# Tuning a nanobody against a DUF6980 domain protein

The target was a DUF6980 domain-containing protein from Frankineae bacterium MT45, possibly just one domain of it. The site spanned a helical face, some neighboring strands and the acidic loops around them.

Target sequence: MSDEPPHMCEGMARALADLDVPVLYFDRFREYSIRVEDGGSASLAIEYCPFCGIELPSSLRVQWFDRLDQLGLEPESSALPLDLRTGAWWRRPPEPSGR

Starting nanobody (VHH): QVQLVESGGGLVQAGGSLKVSCAASGRSSYIQIMAWFRQAPGKEREFVSGISKDGRTEYADSVKGRFTISRDNTKNTVSLQMDSLKPEDTAVYYCAATLRDFYNLGREKRYDYWGQGTQVTVSS

Everything here, structures and changes in binding alike, was predicted rather than measured. Numbering runs sequentially along each chain, without an antibody scheme.

Initially, the binder's R27 and Y30 in CDR1, along with L99 in CDR3, surrounded the target's helical F65. Binder residues 100 to 103 lay along the strand carrying the target's L44 and A45. Each trial made swaps in the binder, starting from the best design so far.

## CDR1 and the base of CDR3

Trial 1 was Y30R+Y113R. Y30 had rested against the target's F65 and P75, while Y113 only grazed V62. The short version: much worse predicted binding. No reliable binding pose emerged. Placing charges beside hydrophobic target residues may have been costly, though either swap could have been responsible.

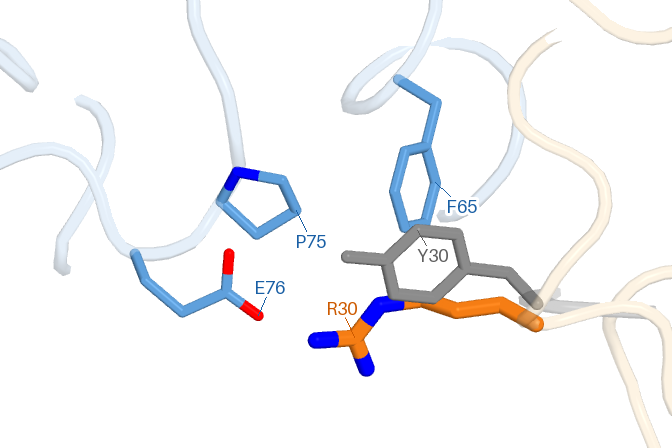
Y30R overlaid on the earlier pose near F65, P75 and E76, with the old side chain gray, the new one orange and target residues blue. Throughout, dashed lines are the polar contacts of just the one model drawn; a bond that most other predictions lack is treated as absent in the text.

Trial 2, Y30F+Y103P, changed the same CDR1 tyrosine and another that leaned on the target's L44. Predicted affinity was about unchanged, and the starting design stayed. F30 still met F65 and P75, and P103 still met L44. Preserving those nonpolar contacts was apparently enough at this stage.

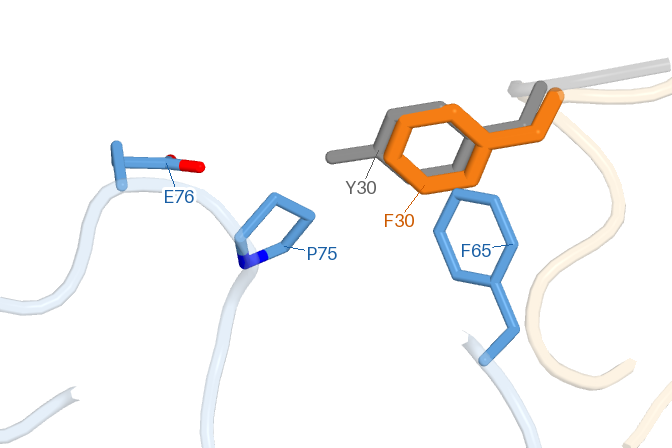
Y30F beside the target's F65, P75 and E76.

Trial 3 was T98A, at a CDR3 position with no consistent target contact. With it in place, the target was predicted to be engaged better, making this the best design so far. A98 made no steady contact either, but the binder's R100 gained a salt bridge to E31 and a hydrogen bond to the Y32 backbone, despite approaching the target's positive R61. The smaller side chain probably let the loop settle differently.

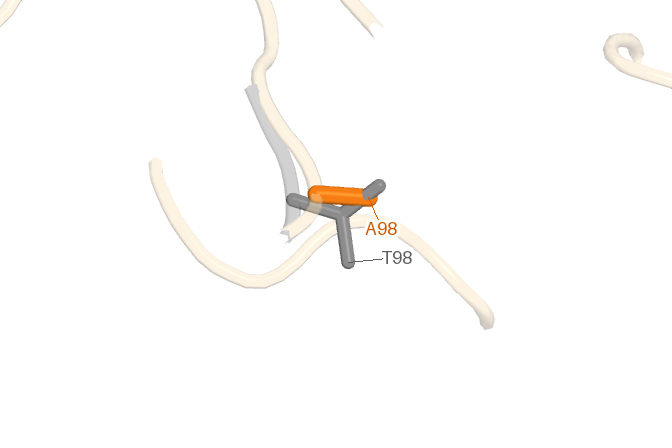
T98A, with no target residue near enough to draw.

## CDR3 along the target's strands

Trial 4 was N104E+R110Y. N104 had no steady partner, while R110 formed a salt bridge with the target's E47. The short version: no real change in predicted binding, so neither was kept. E104 reached L44, and Y110 lay against A45 and hydrogen-bonded to E47. The binder's D101 left L44 and A45 for S41 and A42. Gains and losses may have canceled out.

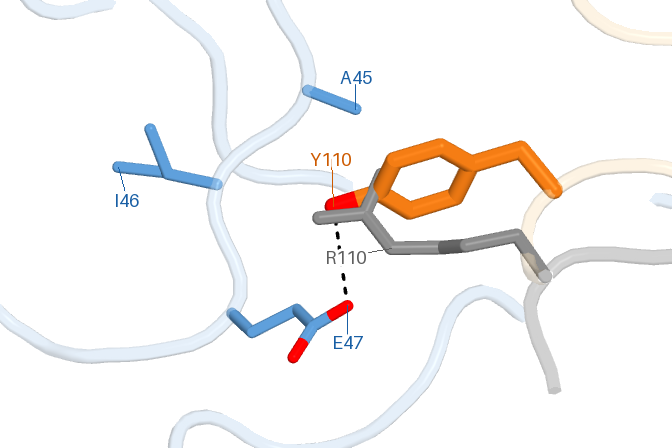
R110Y beside the target's A45, I46 and E47.

Trial 5 was R100H+D101L. Besides its polar links to E31 and Y32, R100 had touched the target's A45 and S59. D101 had contacted L44 and paired backbone to backbone with A45. Modelled affinity fell. L101 preserved the aspartate's contacts, but H100 retained only A45. That pointed toward position 100, since histidine is shorter than arginine and mostly uncharged.

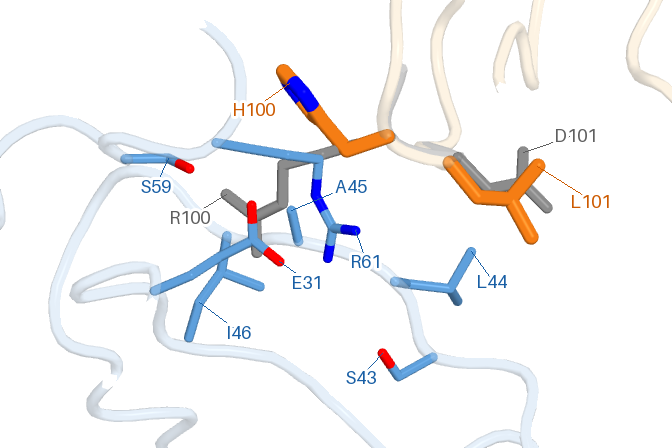
R100H+D101L among target residues including E31, L44, A45 and R61.

Trial 6, R100P+Y103R, replaced that same arginine and the tyrosine against the target's L44. With these in place, predicted engagement was far worse than for the best design so far, with no dependable pose. Proline cannot form the salt bridge and restricts the backbone, while arginine may have been a poor neighbor for leucine.

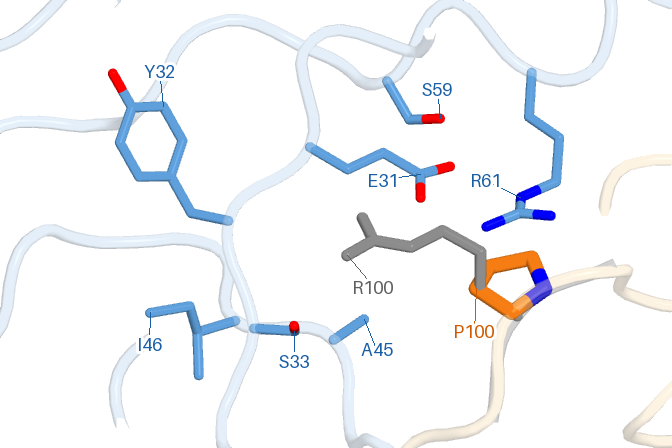
R100P overlaid on the earlier pose near the target's E31, Y32, A45 and R61.

Trial 7 was D101G+F102W. D101 was paired with the target's A45 backbone, and F102 by now only brushed L44 and A45. The short version: binding was predicted to be far weaker. The variant had no convincing placement on the target. Glycine could have loosened the loop, or tryptophan could have crowded the strand.

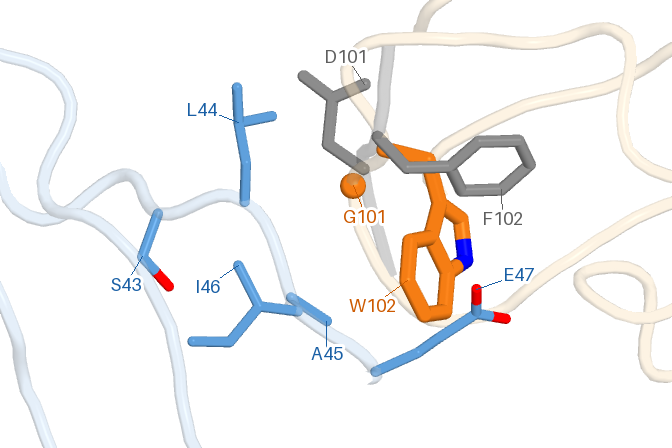
D101G+F102W along the target's S43 to E47.

## The helical face

Trial 8 was Y30M+L99I. Y30 sat against the target's F65 and P75 and now also hydrogen-bonded to E76, while L99 nestled among R61, V62 and F65. Predicted affinity dropped sharply, and the pose became uncertain. Both replacements were hydrophobic, so shape may have mattered: methionine lacks the ring and hydroxyl, and isoleucine branches closer to the backbone.

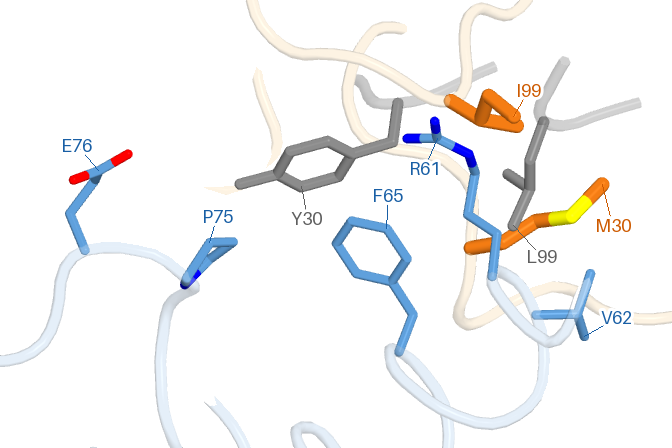
L99I+Y30M near the target's R61, V62, F65, P75 and E76.

Trial 9, D112H, changed an aspartate resting against the target's V62. With histidine there, the target was expected to be engaged far less well, and no trustworthy pose was found. The modest original contact did not explain so large a loss. Perhaps the aspartate also supported the shape of CDR3.

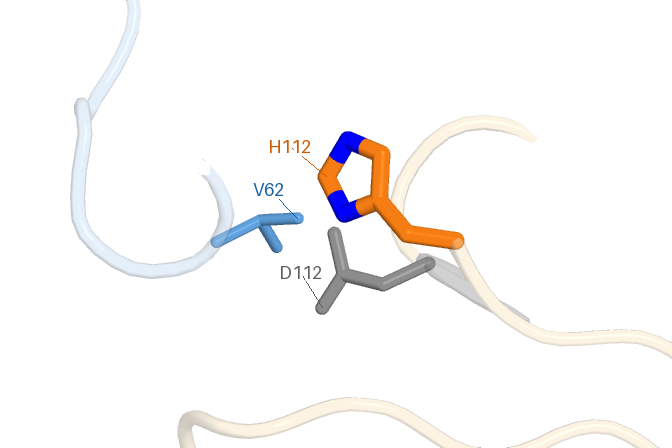
D112H beside the target's V62.

Trial 10 was Y30W alone, replacing the tyrosine that met the target's F65, P75 and E76. The short version: much poorer modelled binding, without a settled pose. Since phenylalanine had been tolerated earlier, the larger ring system was probably too bulky or wrongly shaped for this spot.

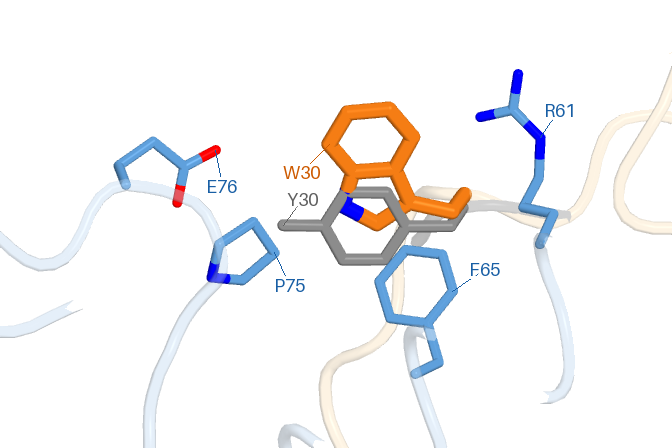
Y30W overlaid on the earlier pose near the target's R61, F65, P75 and E76.

## CDR3 and the edges of the site

Trial 11 was F102Y+R110Y. F102 had been skimming the target's L44 and A45, and R110 held its salt bridge to E47. Predicted affinity improved, and both swaps were carried forward. Y102 settled against A45, while Y110 only brushed A45 and E47. Elsewhere, the binder's D101 traded its L44 and A45 contacts for hydrogen bonds to S41 and the A42 backbone, and Y30 gained one to E74. The loop had probably found a better seat, although a similar D101 shift in trial 4 brought no net gain. Neither swap could be credited alone.

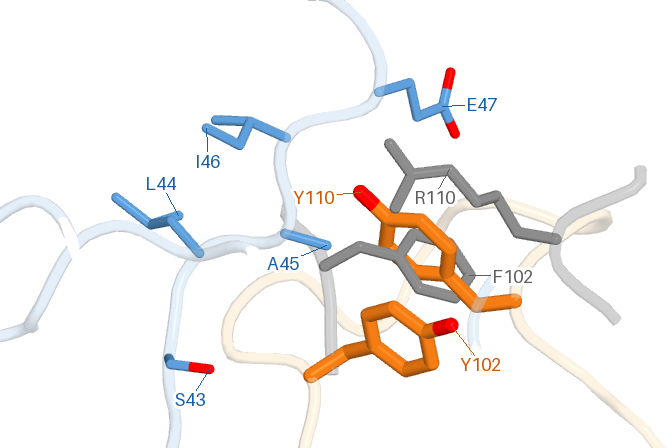
R110Y+F102Y along the target's S43 to E47.

Trial 12 was R56W+Y113L. R56, in CDR2, lightly touched the target's D38 and A42, and Y113 was just within reach of V62. With this pair in place, modelled engagement was far worse, and no credible pose remained. Such faint contacts did not account for that, so the swaps may have disturbed the nanobody's own loops.

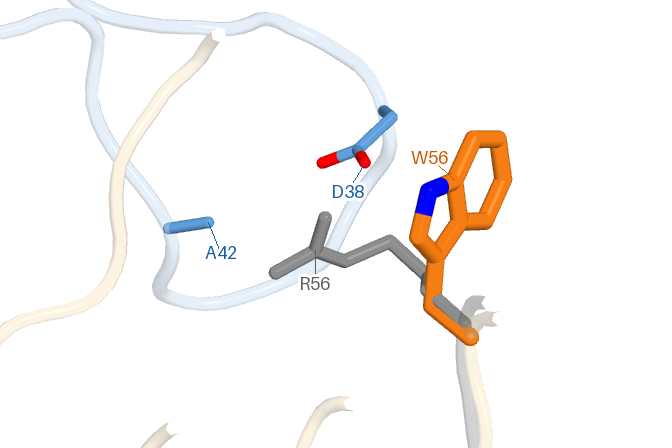
R56W overlaid on the earlier pose near the target's D38 and A42.

Trial 13 was D101Y+Y103M. D101 was hydrogen-bonded to the target's S41 and A42, Y103 covered V36, A42 and L44, and both paired with the S43 backbone. The short version: binding was expected to be worse. Y101 moved to L44 and the A45 backbone, M103 kept only L44, and the binder's Y30 lost its bonds to E74 and E76. The loop seemed to have slipped back toward its earlier alignment.

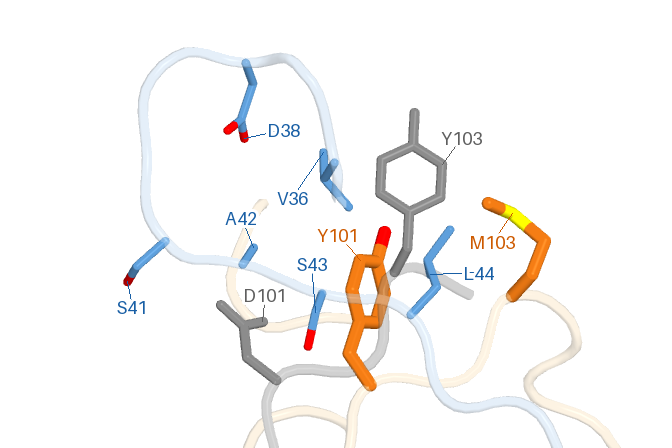
D101Y+Y103M near the target's V36, S41, A42, S43 and L44.

Trial 14 was R100L+N104D. R100 was linked to the target's E31 and Y32 and lay against A45 and R61, whereas N104 still had no regular partner. Computed affinity was greatly reduced, leaving no reliable pose. Leucine can make neither of the arginine's polar links, a plausible cause, though the added aspartate could also have contributed.

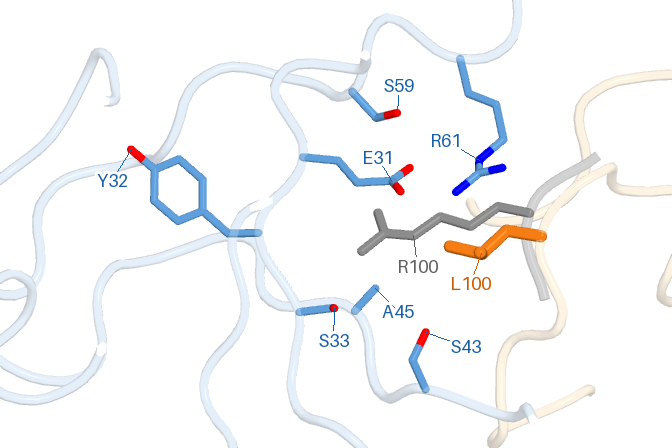
R100L near the target's E31, Y32, A45 and R61.

Trial 15, K109F, replaced a lysine that formed a salt bridge with the target's E47. With phenylalanine there, the target was predicted to be engaged less well than by the best design so far. F109 hardly reached E47. As this was a lone swap, the lost charge pair was the likeliest explanation.

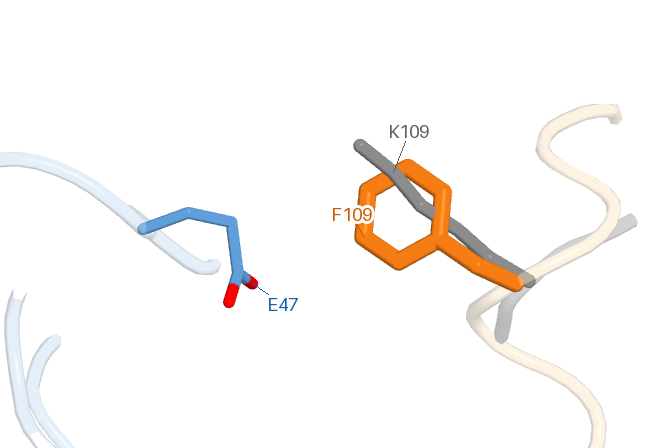
K109F beside the target's E47.

Trial 16 was S28A+N104E, at CDR1 and CDR3 positions that both lacked steady target contacts. The short version: better predicted binding, and this became the best design so far. A28 still had no steady partner, but E104 lay against the target's L44, presumably through its nonpolar stem. The binder's Y103 added contact with S43, and Q1 hydrogen-bonded to D66. N104E had also been part of neutral trial 4, so its own share remained unclear.

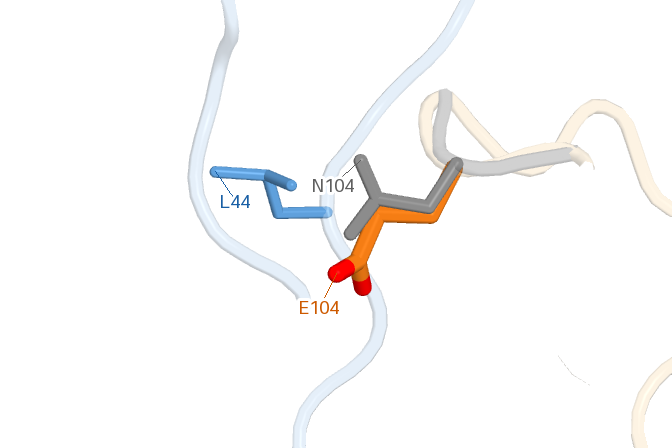
N104E beside the target's L44.

## Where strand meets helix

Trial 17 was L99V+R100K. L99 sat among the target's R61, V62 and F65, and R100 reached E31, Y32, A45 and R61. Predicted affinity fell steeply. V99 lost V62, and K100 kept the E31 salt bridge but lost A45 and the Y32 hydrogen bond. The binder's Q1 and Y30 also let go of D66 and E76, respectively. Keeping hydrophobicity and charge was apparently insufficient without the original reach and shape.

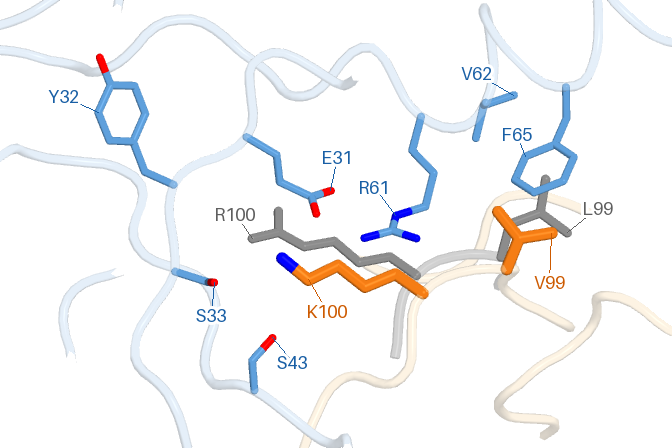
R100K+L99V near the target's E31, Y32, R61, V62 and F65.

Trial 18, R100A+Y103I, changed the same arginine and the tyrosine spread across the target's V36, A42, S43 and L44. With these in place, the target was predicted to be engaged far worse. A100 only grazed E31, A45 and R61, and I103 retained just L44. The binder's D101 slid from S41 back to L44 and A45, and Y30 lost its bonds to E74 and E76. Shrinking both side chains probably left the loop poorly anchored.

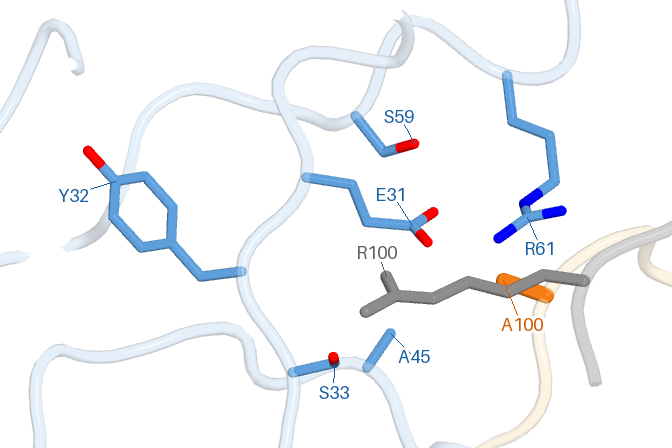
R100A near the target's E31, Y32, A45 and R61.

## The whole interface

The best design overall came from trial 16 and carried S28A+T98A+F102Y+N104E+R110Y. It was predicted to bind far better than the starting design, with a confidently modelled interface.

Final sequence: QVQLVESGGGLVQAGGSLKVSCAASGRASYIQIMAWFRQAPGKEREFVSGISKDGRTEYADSVKGRFTISRDNTKNTVSLQMDSLKPEDTAVYYCAAALRDYYELGREKYYDYWGQGTQVTVSS

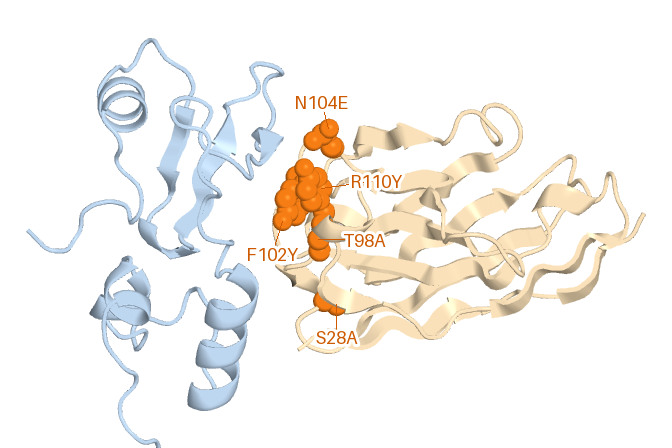
The final complex, with the target pale blue, the binder pale orange and side chains that differ from the start as orange spheres.

On the helical side, the predictions favored leucine at binder position 99 against the target's R61, V62 and F65, and a tyrosine-sized ring at 30 against F65 and P75, with tyrosine also bonding to E74 and E76. The binder's R27 paired with D69 and E74, and Q1 bonded to D66, though neither was varied.

Along the strands, they favored arginine at binder position 100, reaching both E31 and the Y32 backbone. Every variant replacing it lost ground, although each carried a second swap. The preferred loop placed D101 by the target's S41 and A42, Y102 on A45, Y103 across V36, A42, S43 and L44, and E104 on L44. A small alanine at 98 appeared to help indirectly. The target's E47 favored a positive partner, supplied by the binder's K109 and R107, while R110 could be given up.

The clearest things to avoid, by these predictions, were tryptophan at binder position 30, histidine at 112 and phenylalanine at 109, each unfavorable alone. Paired swaps also argued for caution with branched replacements at 99 and with changing Y113, despite how little it touched the target.